Biochemist: A binder has to displace water from a mostly helical surface where nonpolar side chains lie among charged ones. What chemistry suits such a site on the ParE-like toxin of a type II ParDE toxin-antitoxin system from Anaeroplasma?

The target sequence is: MIYSYELTDLVIKDIDDTLNYISNKLCNKKAAIDLMNNIEACINNICAFPLSYSNCNYYLIKDDSIRHAVIKNYILVFKIYDNKIIFLRFKYSKQNKIL

The starting nanobody is: EVQLQASGGGLVQAGGSLRLSCAASGRTSSIYAMAWFRQAPGKEREFVTAITRSLGLTSYTDSVKGRFTISRDNAKNTVYLEMNSLKPEDTAVYYCATSNRLGLRIVPKPEEYDYWGQGTQVTVSS

Predicted structure:
Amino acid sequence: MIYSYELTDLVIKDIDDTLNYISNKLCNKKAAIDLMNNIEACINNICAFPLSYSNCNYYLIKDDSIRHAVIKNYILVFKIYDNKIIFLRFKYSKQNKIL
Amino acid sequence: EVQLQASGGGLVQAGGSLRLSCAASGRTSSIYAMAWFRQAPGKEREFVTAITRSLGLTSYTDSVKGRFTISRDNAKNTVYLEMNSLKPEDTAVYYCATSNRLGLRIVPKPEEYDYWGQGTQVTVSS
Repeated sequence: MIYSYELTDLVIKDIDDTLNYISNKLCNKKAAIDLMNNIEACINNICAFPLSYSNCNYYLIKDDSIRHAVIKNYILVFKIYDNKIIFLRFKYSKQNKIL
Repeated sequence: EVQLQASGGGLVQAGGSLRLSCAASGRTSSIYAMAWFRQAPGKEREFVTAITRSLGLTSYTDSVKGRFTISRDNAKNTVYLEMNSLKPEDTAVYYCATSNRLGLRIVPKPEEYDYWGQGTQVTVSS
């Protein structure tokens, strides 16, 4: 079964800020496009195999439905509902080392 | 619940220019891509162009490349279509559409777009 998904306003902003930073401030549009493609591929894989990803203590609360994926130096945090995945945050991994 | 308002259509001579706009309201934070489609009488709705929320990546159908330019104003949740060197075959109702399902990329298929505007007529006379 393939889960449907939803991006929160916050994760959309996280991703947008990150990609624009790489593209504009670091002047590396190719790396930003490559990261964007990796994020999309990761989202697709999460929707197919969400339980293959590790639990995440992002909110400092044990919740077996909250997991994360590693994409380069970033993490993508998501929550599993019945037949839906909610993507919560996209952060540079150093900012969330306790995860 | 995104509402889209397309405007700027009209009658123009071949070789002329028009600027379409599409303003989004409602739950605009969920919009990942905004696109323009067009439908001529007796034809299926076809993809014209789209622009992504992230990085402002654009895609154009071959028949409009170099003549049409899509742009966006993030503060106003509005996209624009600058149409130059218009041809009679550009005559159609132009629809704007948004997608919550494409994530970070453009897909030129109408069934992948969740919300649609009412359209604006563009007529190019020879």

Structural biologist: All structures and binding effects here are computed rather than measured. Numbering runs sequentially along each chain, without an antibody scheme.

Biochemist: Does Gly103→Lys, in CDR3, make the nanobody a weaker binder?

Structural biologist: The starting design has no reliable pose, so Gly103 has no assignable contacts. Predicted binding is about unchanged. The mutant's placement is also uncertain, and glycine stays.

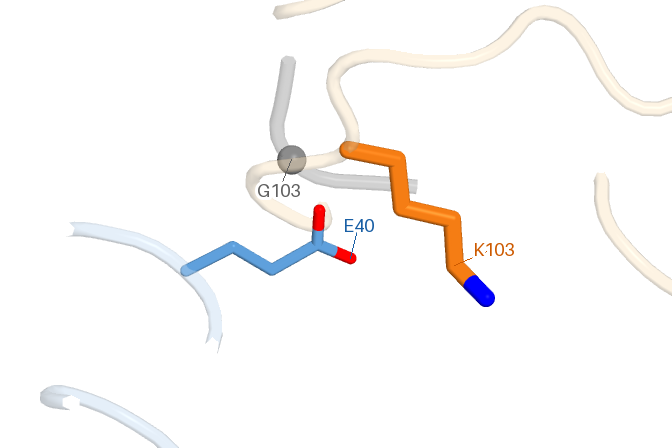
Gly103→Lys near target Glu40, with the old binder overlaid on the new pose, the old side chain gray, the new one orange and target residues blue. Here and below, any dashes link polar atoms that lie close in one sampled model; only those that persist from model to model count as bonds in the text.

Biochemist: Should I expect Leu102→Phe, next door, to leave binding intact or change it?

Structural biologist: Leu102 likewise has no dependable contacts. Expect a large change for the better. The nanobody now takes a defined pose, with Phe102 against target Tyr5, Leu7, Ile15, Met36, Ile39, Glu40 and Ile43. The ring probably fills a largely nonpolar hollow between strand and helices better than leucine does. This mutant becomes the parent sequence.

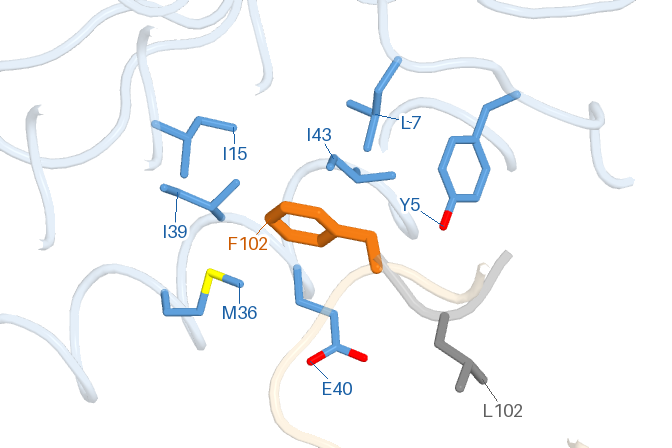
Leu102→Phe among target Tyr5, Leu7, Ile15, Met36, Ile39, Glu40 and Ile43.

Biochemist: Does Arg53→Leu, in CDR2, give a better or a worse binder?

Structural biologist: Arg53 forms a salt bridge with target Asp16. The mutant is predicted to stay comparable. Leu53 makes no lasting contact and the nanobody docks differently, so the bridge's own worth is hard to judge. Arginine is kept.

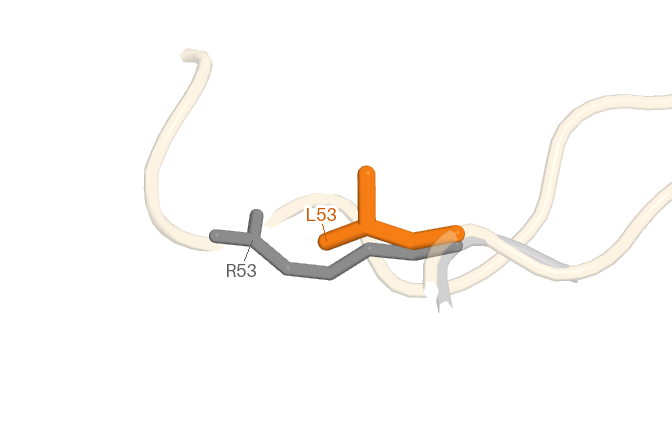
Arg53→Leu, with the old binder overlaid on the new pose and no target residue close enough to draw.

Biochemist: Is binding preserved, improved or reduced following Arg53→Pro?

Structural biologist: The same bridge to target Asp16 is at stake, and predicted binding is reduced. Proline also finds no steady partner, and the pose changes. Since leucine is tolerated, proline's backbone constraint is a likelier cause than the lost charge.

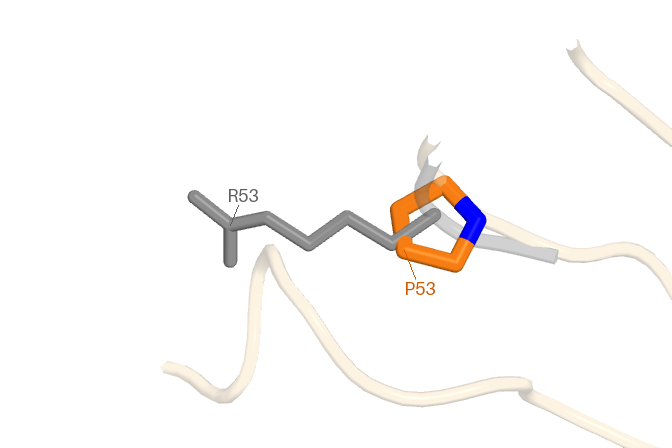
Arg53→Pro, with the old binder overlaid on the new pose and no target residue within drawing range.

Biochemist: Does Gly103→Pro weaken binding?

Structural biologist: In the parent sequence, Gly103 grazes target Met36 and Glu40. Yes, the mutant is modelled as weaker. Pro103 brushes target Tyr5 and Glu40. Binder Leu57 gains target Met36, but Phe102 loses target Ile15 and Met36, and binder Leu104 loses target Ile33. A stiffer loop may misplace proline's neighbours.

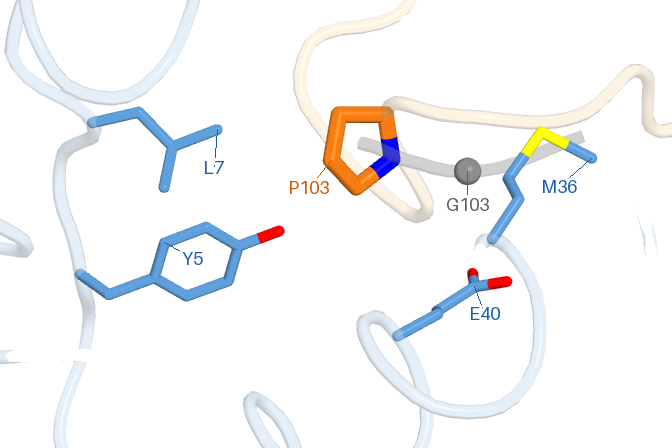
Gly103→Pro with target Tyr5, Leu7, Met36 and Glu40.

Biochemist: Should Gly103→Tyr leave binding intact or change it?

Structural biologist: It replaces the same lightly engaged glycine, and the predicted change is for the worse. Tyr103 lies against target Leu7 and Ile12 and hydrogen-bonds to Asp16. However, the pose shifts, Phe102 loses target Tyr5 and Leu7, and binder Leu55 loses target Ile33. The new contacts apparently fail to repay the packing they displace.

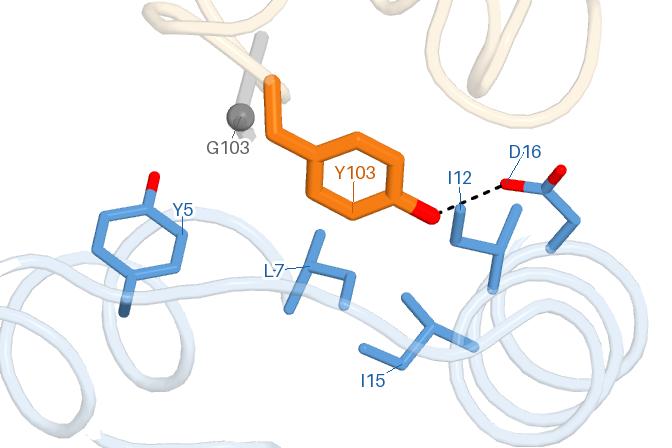
Gly103→Tyr with target Tyr5, Leu7, Ile12, Ile15 and Asp16, the old binder overlaid on the new pose.

Biochemist: Does Ser54→Phe, in CDR2, make a better or a worse binder?

Structural biologist: Ser54 only just reaches target Asp16, Leu19 and Met36. The prediction is a far better binder. Phe54 settles against those residues and adds target Ile12 and Ile15, plausibly burying nonpolar helical surface that a small, polar serine cannot cover. The parent sequence now carries Phe54 and Phe102.

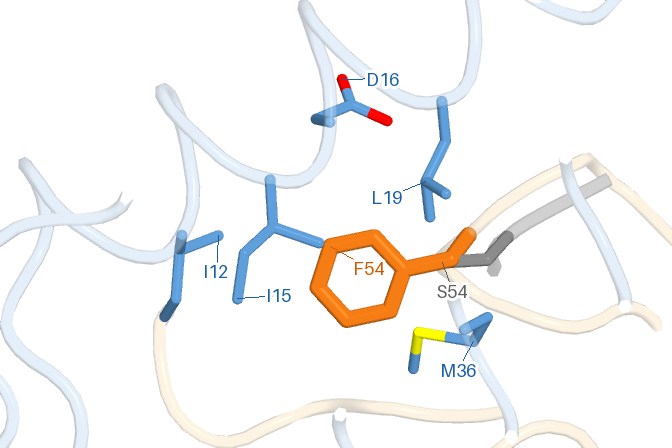
Ser54→Phe with target Ile12, Ile15, Asp16, Leu19 and Met36.

Biochemist: Is binding preserved, improved or reduced following Leu104→Trp, in CDR3?

Structural biologist: Leu104 rests on target Ile33 and Met36. Computed binding is reduced. Trp104 keeps Met36 but trades Ile33 for packing and a hydrogen bond with target Asn37, while Phe102 loses Met36. Binder Arg27 meets target Glu6 but also nears the like charge of target Lys84. The bulky indole may fit this patch less well than leucine.

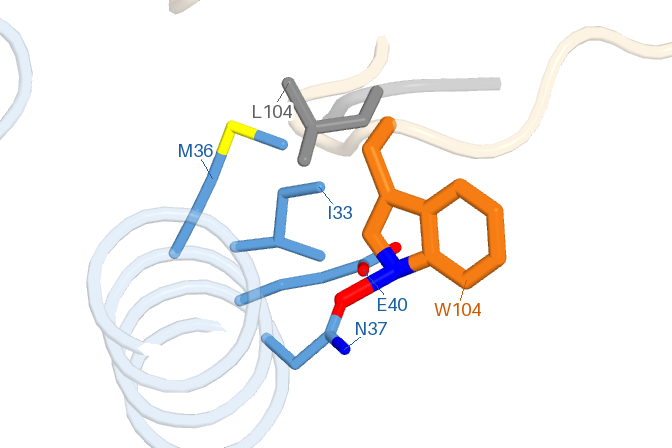
Leu104→Trp with target Ile33, Met36, Asn37 and Glu40.

Biochemist: Does Pro110→Glu, further along CDR3, weaken binding?

Structural biologist: Pro110 has no persistent target contact. No, predicted binding is essentially unchanged. Glutamate makes none either, which probably explains the indifference. Proline stays.

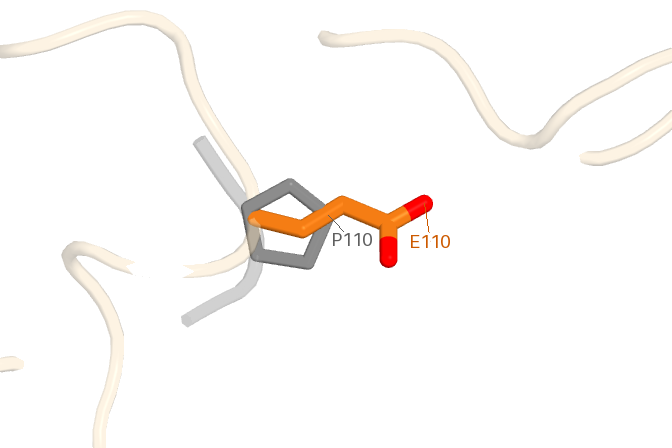
Pro110→Glu, with no target residue near enough to show.

Biochemist: Should I expect Leu104→Arg to leave binding intact or change it?

Structural biologist: This again replaces the leucine on target Ile33 and Met36. Expect a large change for the worse. Like tryptophan, arginine contacts target Met36 and hydrogen-bonds to Asn37 but leaves Ile33. New packing of binder Tyr32 on target Leu7 and binder Leu55 on target Met36 does not rescue it. A charged group seems poorly suited to this nonpolar patch.

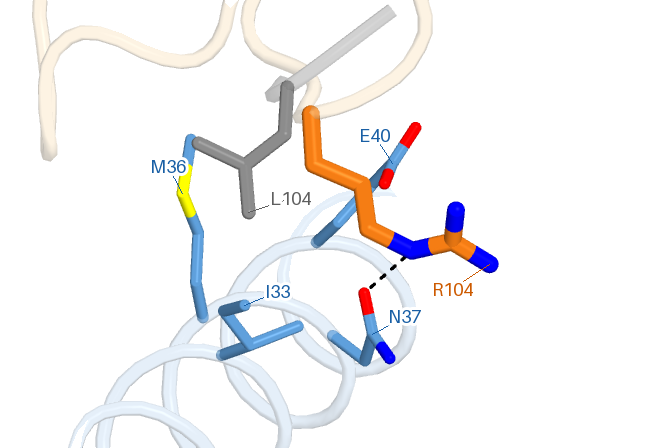
Leu104→Arg with target Ile33, Met36, Asn37 and Glu40.

Biochemist: Is the nanobody a better or a worse binder with Arg105→Tyr, also in CDR3?

Structural biologist: Arg105 makes a salt bridge with target Glu40. The mutant is neither; predicted binding stays comparable. Tyrosine lies against Glu40 and hydrogen-bonds to it, though Phe102 loses target Tyr5. A neutral donor can apparently stand in for the charge, but the mutation is not carried forward.

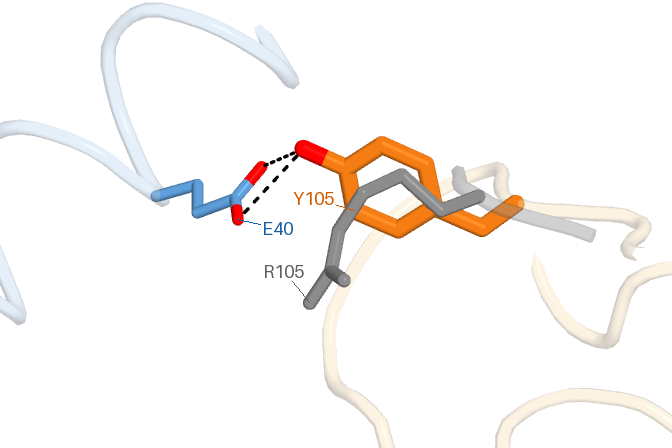
Arg105→Tyr with target Glu40.

Biochemist: Is binding preserved, improved or reduced following Leu55→Phe, in CDR2?

Structural biologist: Leu55 nestles against target Leu19, Ala32 and Ile33. Predicted binding is greatly reduced. In a different pose, Phe55 meets target Tyr5, Leu7, Met36, Glu40 and Ile43, the surface Phe102 occupies in the parent sequence. The ring may be too large for leucine's niche.

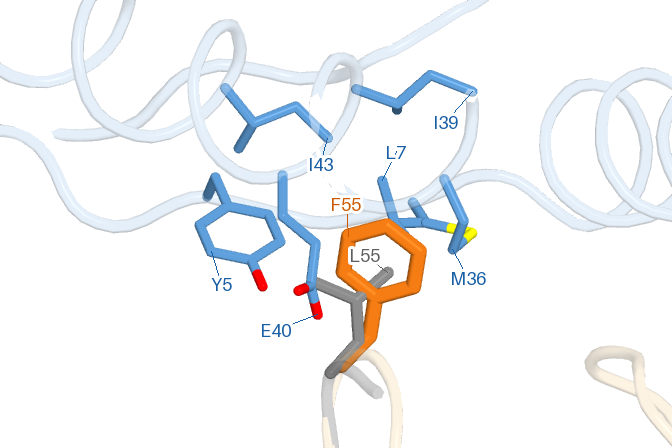
Leu55→Phe with target Tyr5, Leu7, Met36, Ile39, Glu40 and Ile43, the old binder overlaid on the new pose.

Biochemist: Does Phe102→Tyr make a weaker binder?

Structural biologist: Phe102 sits in the hollow that includes target Leu7, Ile15, Ile39 and Ile43. Yes, binding is predicted to weaken. The nanobody reorients, and Tyr102 merely skims target Asp16. Burying a hydroxyl in that greasy hollow is probably costly.

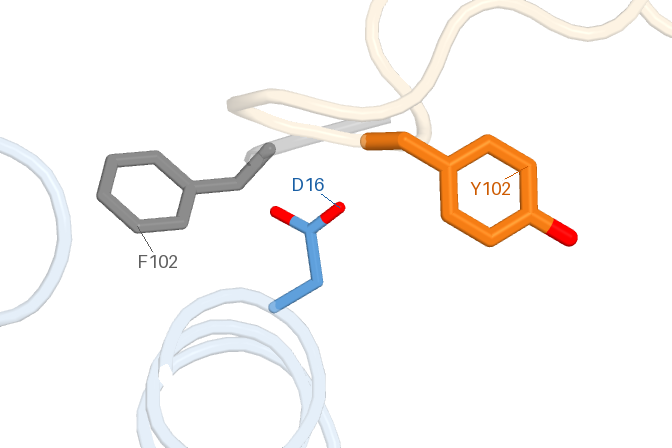
Phe102→Tyr with target Asp16, the old binder overlaid on the new pose.

Biochemist: Should Arg101→Lys together with Leu104→Arg, both in CDR3, leave binding intact or change it?

Structural biologist: Arg101 has no stable target partner, while Leu104 covers target Ile33 and Met36. The computed change is for the worse. Lys101 just reaches target Tyr5, Arg104 only brushes target Glu40, and binder Tyr32 gains target Leu7. Losing leucine's packing is the likely cause. The drop is smaller than with Leu104→Arg alone, so lysine may soften it.

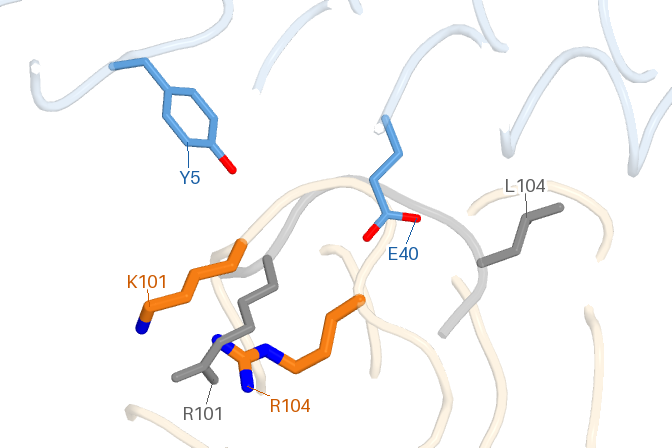
Arg101→Lys and Leu104→Arg with target Tyr5 and Glu40, the old binder overlaid on the new pose.

Biochemist: Does Leu55→Asn give a better or a worse binder?

Structural biologist: That is the leucine on target Leu19, Ala32 and Ile33. The prediction is a far worse binder. Asn55 only grazes target Lys29 and Ile33. Phe54 loses target Asp16 and Phe102 loses target Tyr5, although binder Tyr32 gains target Leu7. A polar amide presumably cannot replace leucine's hydrophobic fit.

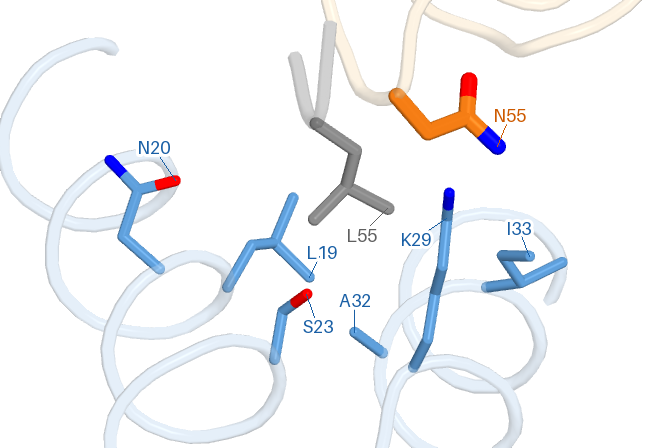
Leu55→Asn with target Leu19, Asn20, Ser23, Lys29, Ala32 and Ile33.

Biochemist: Is binding preserved, improved or reduced following Arg53→Ile?

Structural biologist: In the current parent sequence, Arg53 touches target Ile12 and Asp16 only lightly. Modelled binding is greatly reduced. The pose changes, leaving Ile53 in glancing contact with target Glu40. The lost contacts do not explain so large a drop. Branching near the backbone might disturb the loop, but the tolerated leucine belongs to a parent sequence without Phe54, so the comparison is imperfect.

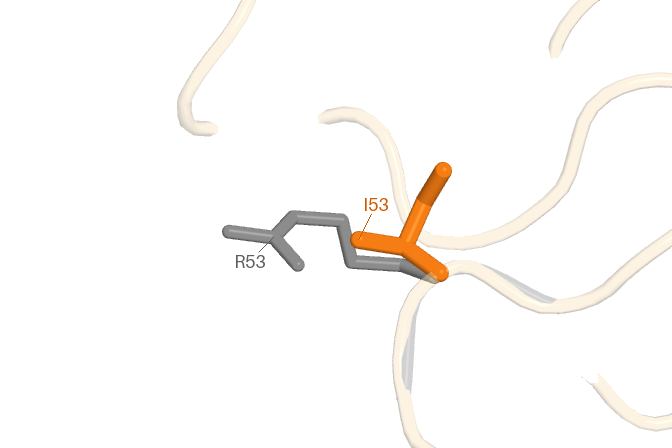
Arg53→Ile, with the old binder overlaid on the new pose and no target residue close enough to draw.

Biochemist: Does Arg101→Lys together with Gly103→Thr weaken binding?

Structural biologist: Arg101 lacks a steady contact, and Gly103 skims target Met36 and Glu40. No, binding is predicted to be stronger. Lys101 brushes target Tyr5, and Thr103 hydrogen-bonds to target Glu40. Threonine may be compact enough to add that bond without the disruption seen with proline or tyrosine, but neither mutation appears alone, so the credit belongs to the pair. Both enter the parent sequence.

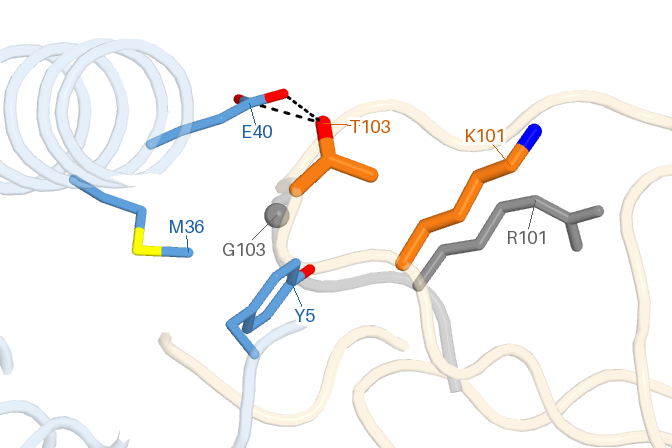
Arg101→Lys and Gly103→Thr with target Tyr5, Met36 and Glu40.

Biochemist: Should I expect Leu55→Met with Leu104→Ile to leave binding intact or change it?

Structural biologist: Leu55 contacts target Leu19, Ala32 and Ile33, and Leu104 contacts target Ile33 and Met36. Expect a large change for the worse. Both replacements keep those partners, while binder Leu57 loses target Ile33. The contacts hardly explain the size of the effect. Exact shape may matter, but neither mutation can be blamed individually.

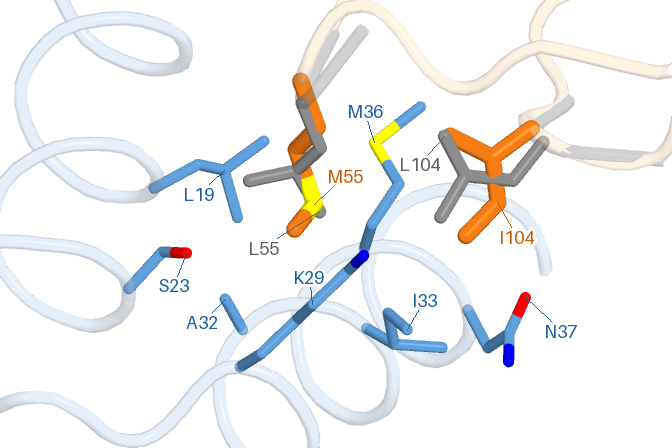
Leu55→Met and Leu104→Ile with target residues including Leu19, Ala32, Ile33 and Met36.

Biochemist: Which design comes out best overall?

Structural biologist: The one carrying Ser54→Phe, Arg101→Lys, Leu102→Phe and Gly103→Thr. It has a confidently modelled interface and is predicted to bind far better than the start.

Its sequence is: EVQLQASGGGLVQAGGSLRLSCAASGRTSSIYAMAWFRQAPGKEREFVTAITRFLGLTSYTDSVKGRFTISRDNAKNTVYLEMNSLKPEDTAVYYCATSNKFTLRIVPKPEEYDYWGQGTQVTVSS

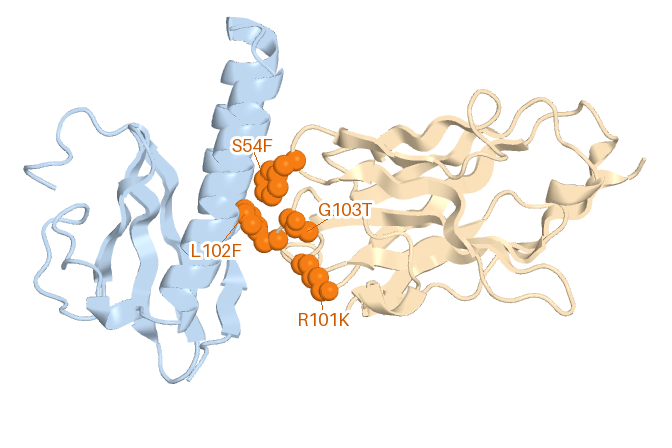
The whole final complex, with the target pale blue, the binder pale orange and side chains that differ from the start as orange spheres.

Biochemist: What does this target want from a binder?

Structural biologist: The predictions favor two phenylalanines at the core: Phe102 between the target's strand and helices, and Phe54 over target Ile12, Ile15 and Leu19, both reaching Met36. They favor leucines at binder positions 55 and 104, which join Leu57 around target Ile33. Polar links complete the modelled interface, from Thr103 to target Glu40 and, as a salt bridge, from CDR1 Arg27 to target Glu6. Thr103 is favored in company with Lys101, and Arg53, finally resting on target Ile12, is worth keeping.

On the binder, the predictions disfavor tyrosine at 102, phenylalanine or asparagine at 55, tryptophan or arginine at 104, proline or tyrosine at 103, and proline or isoleucine at 53. Even the conservative pairing of Met55 and Ile104 fares badly. An added hydrogen bond appears worthwhile only when the nonpolar packing around it survives.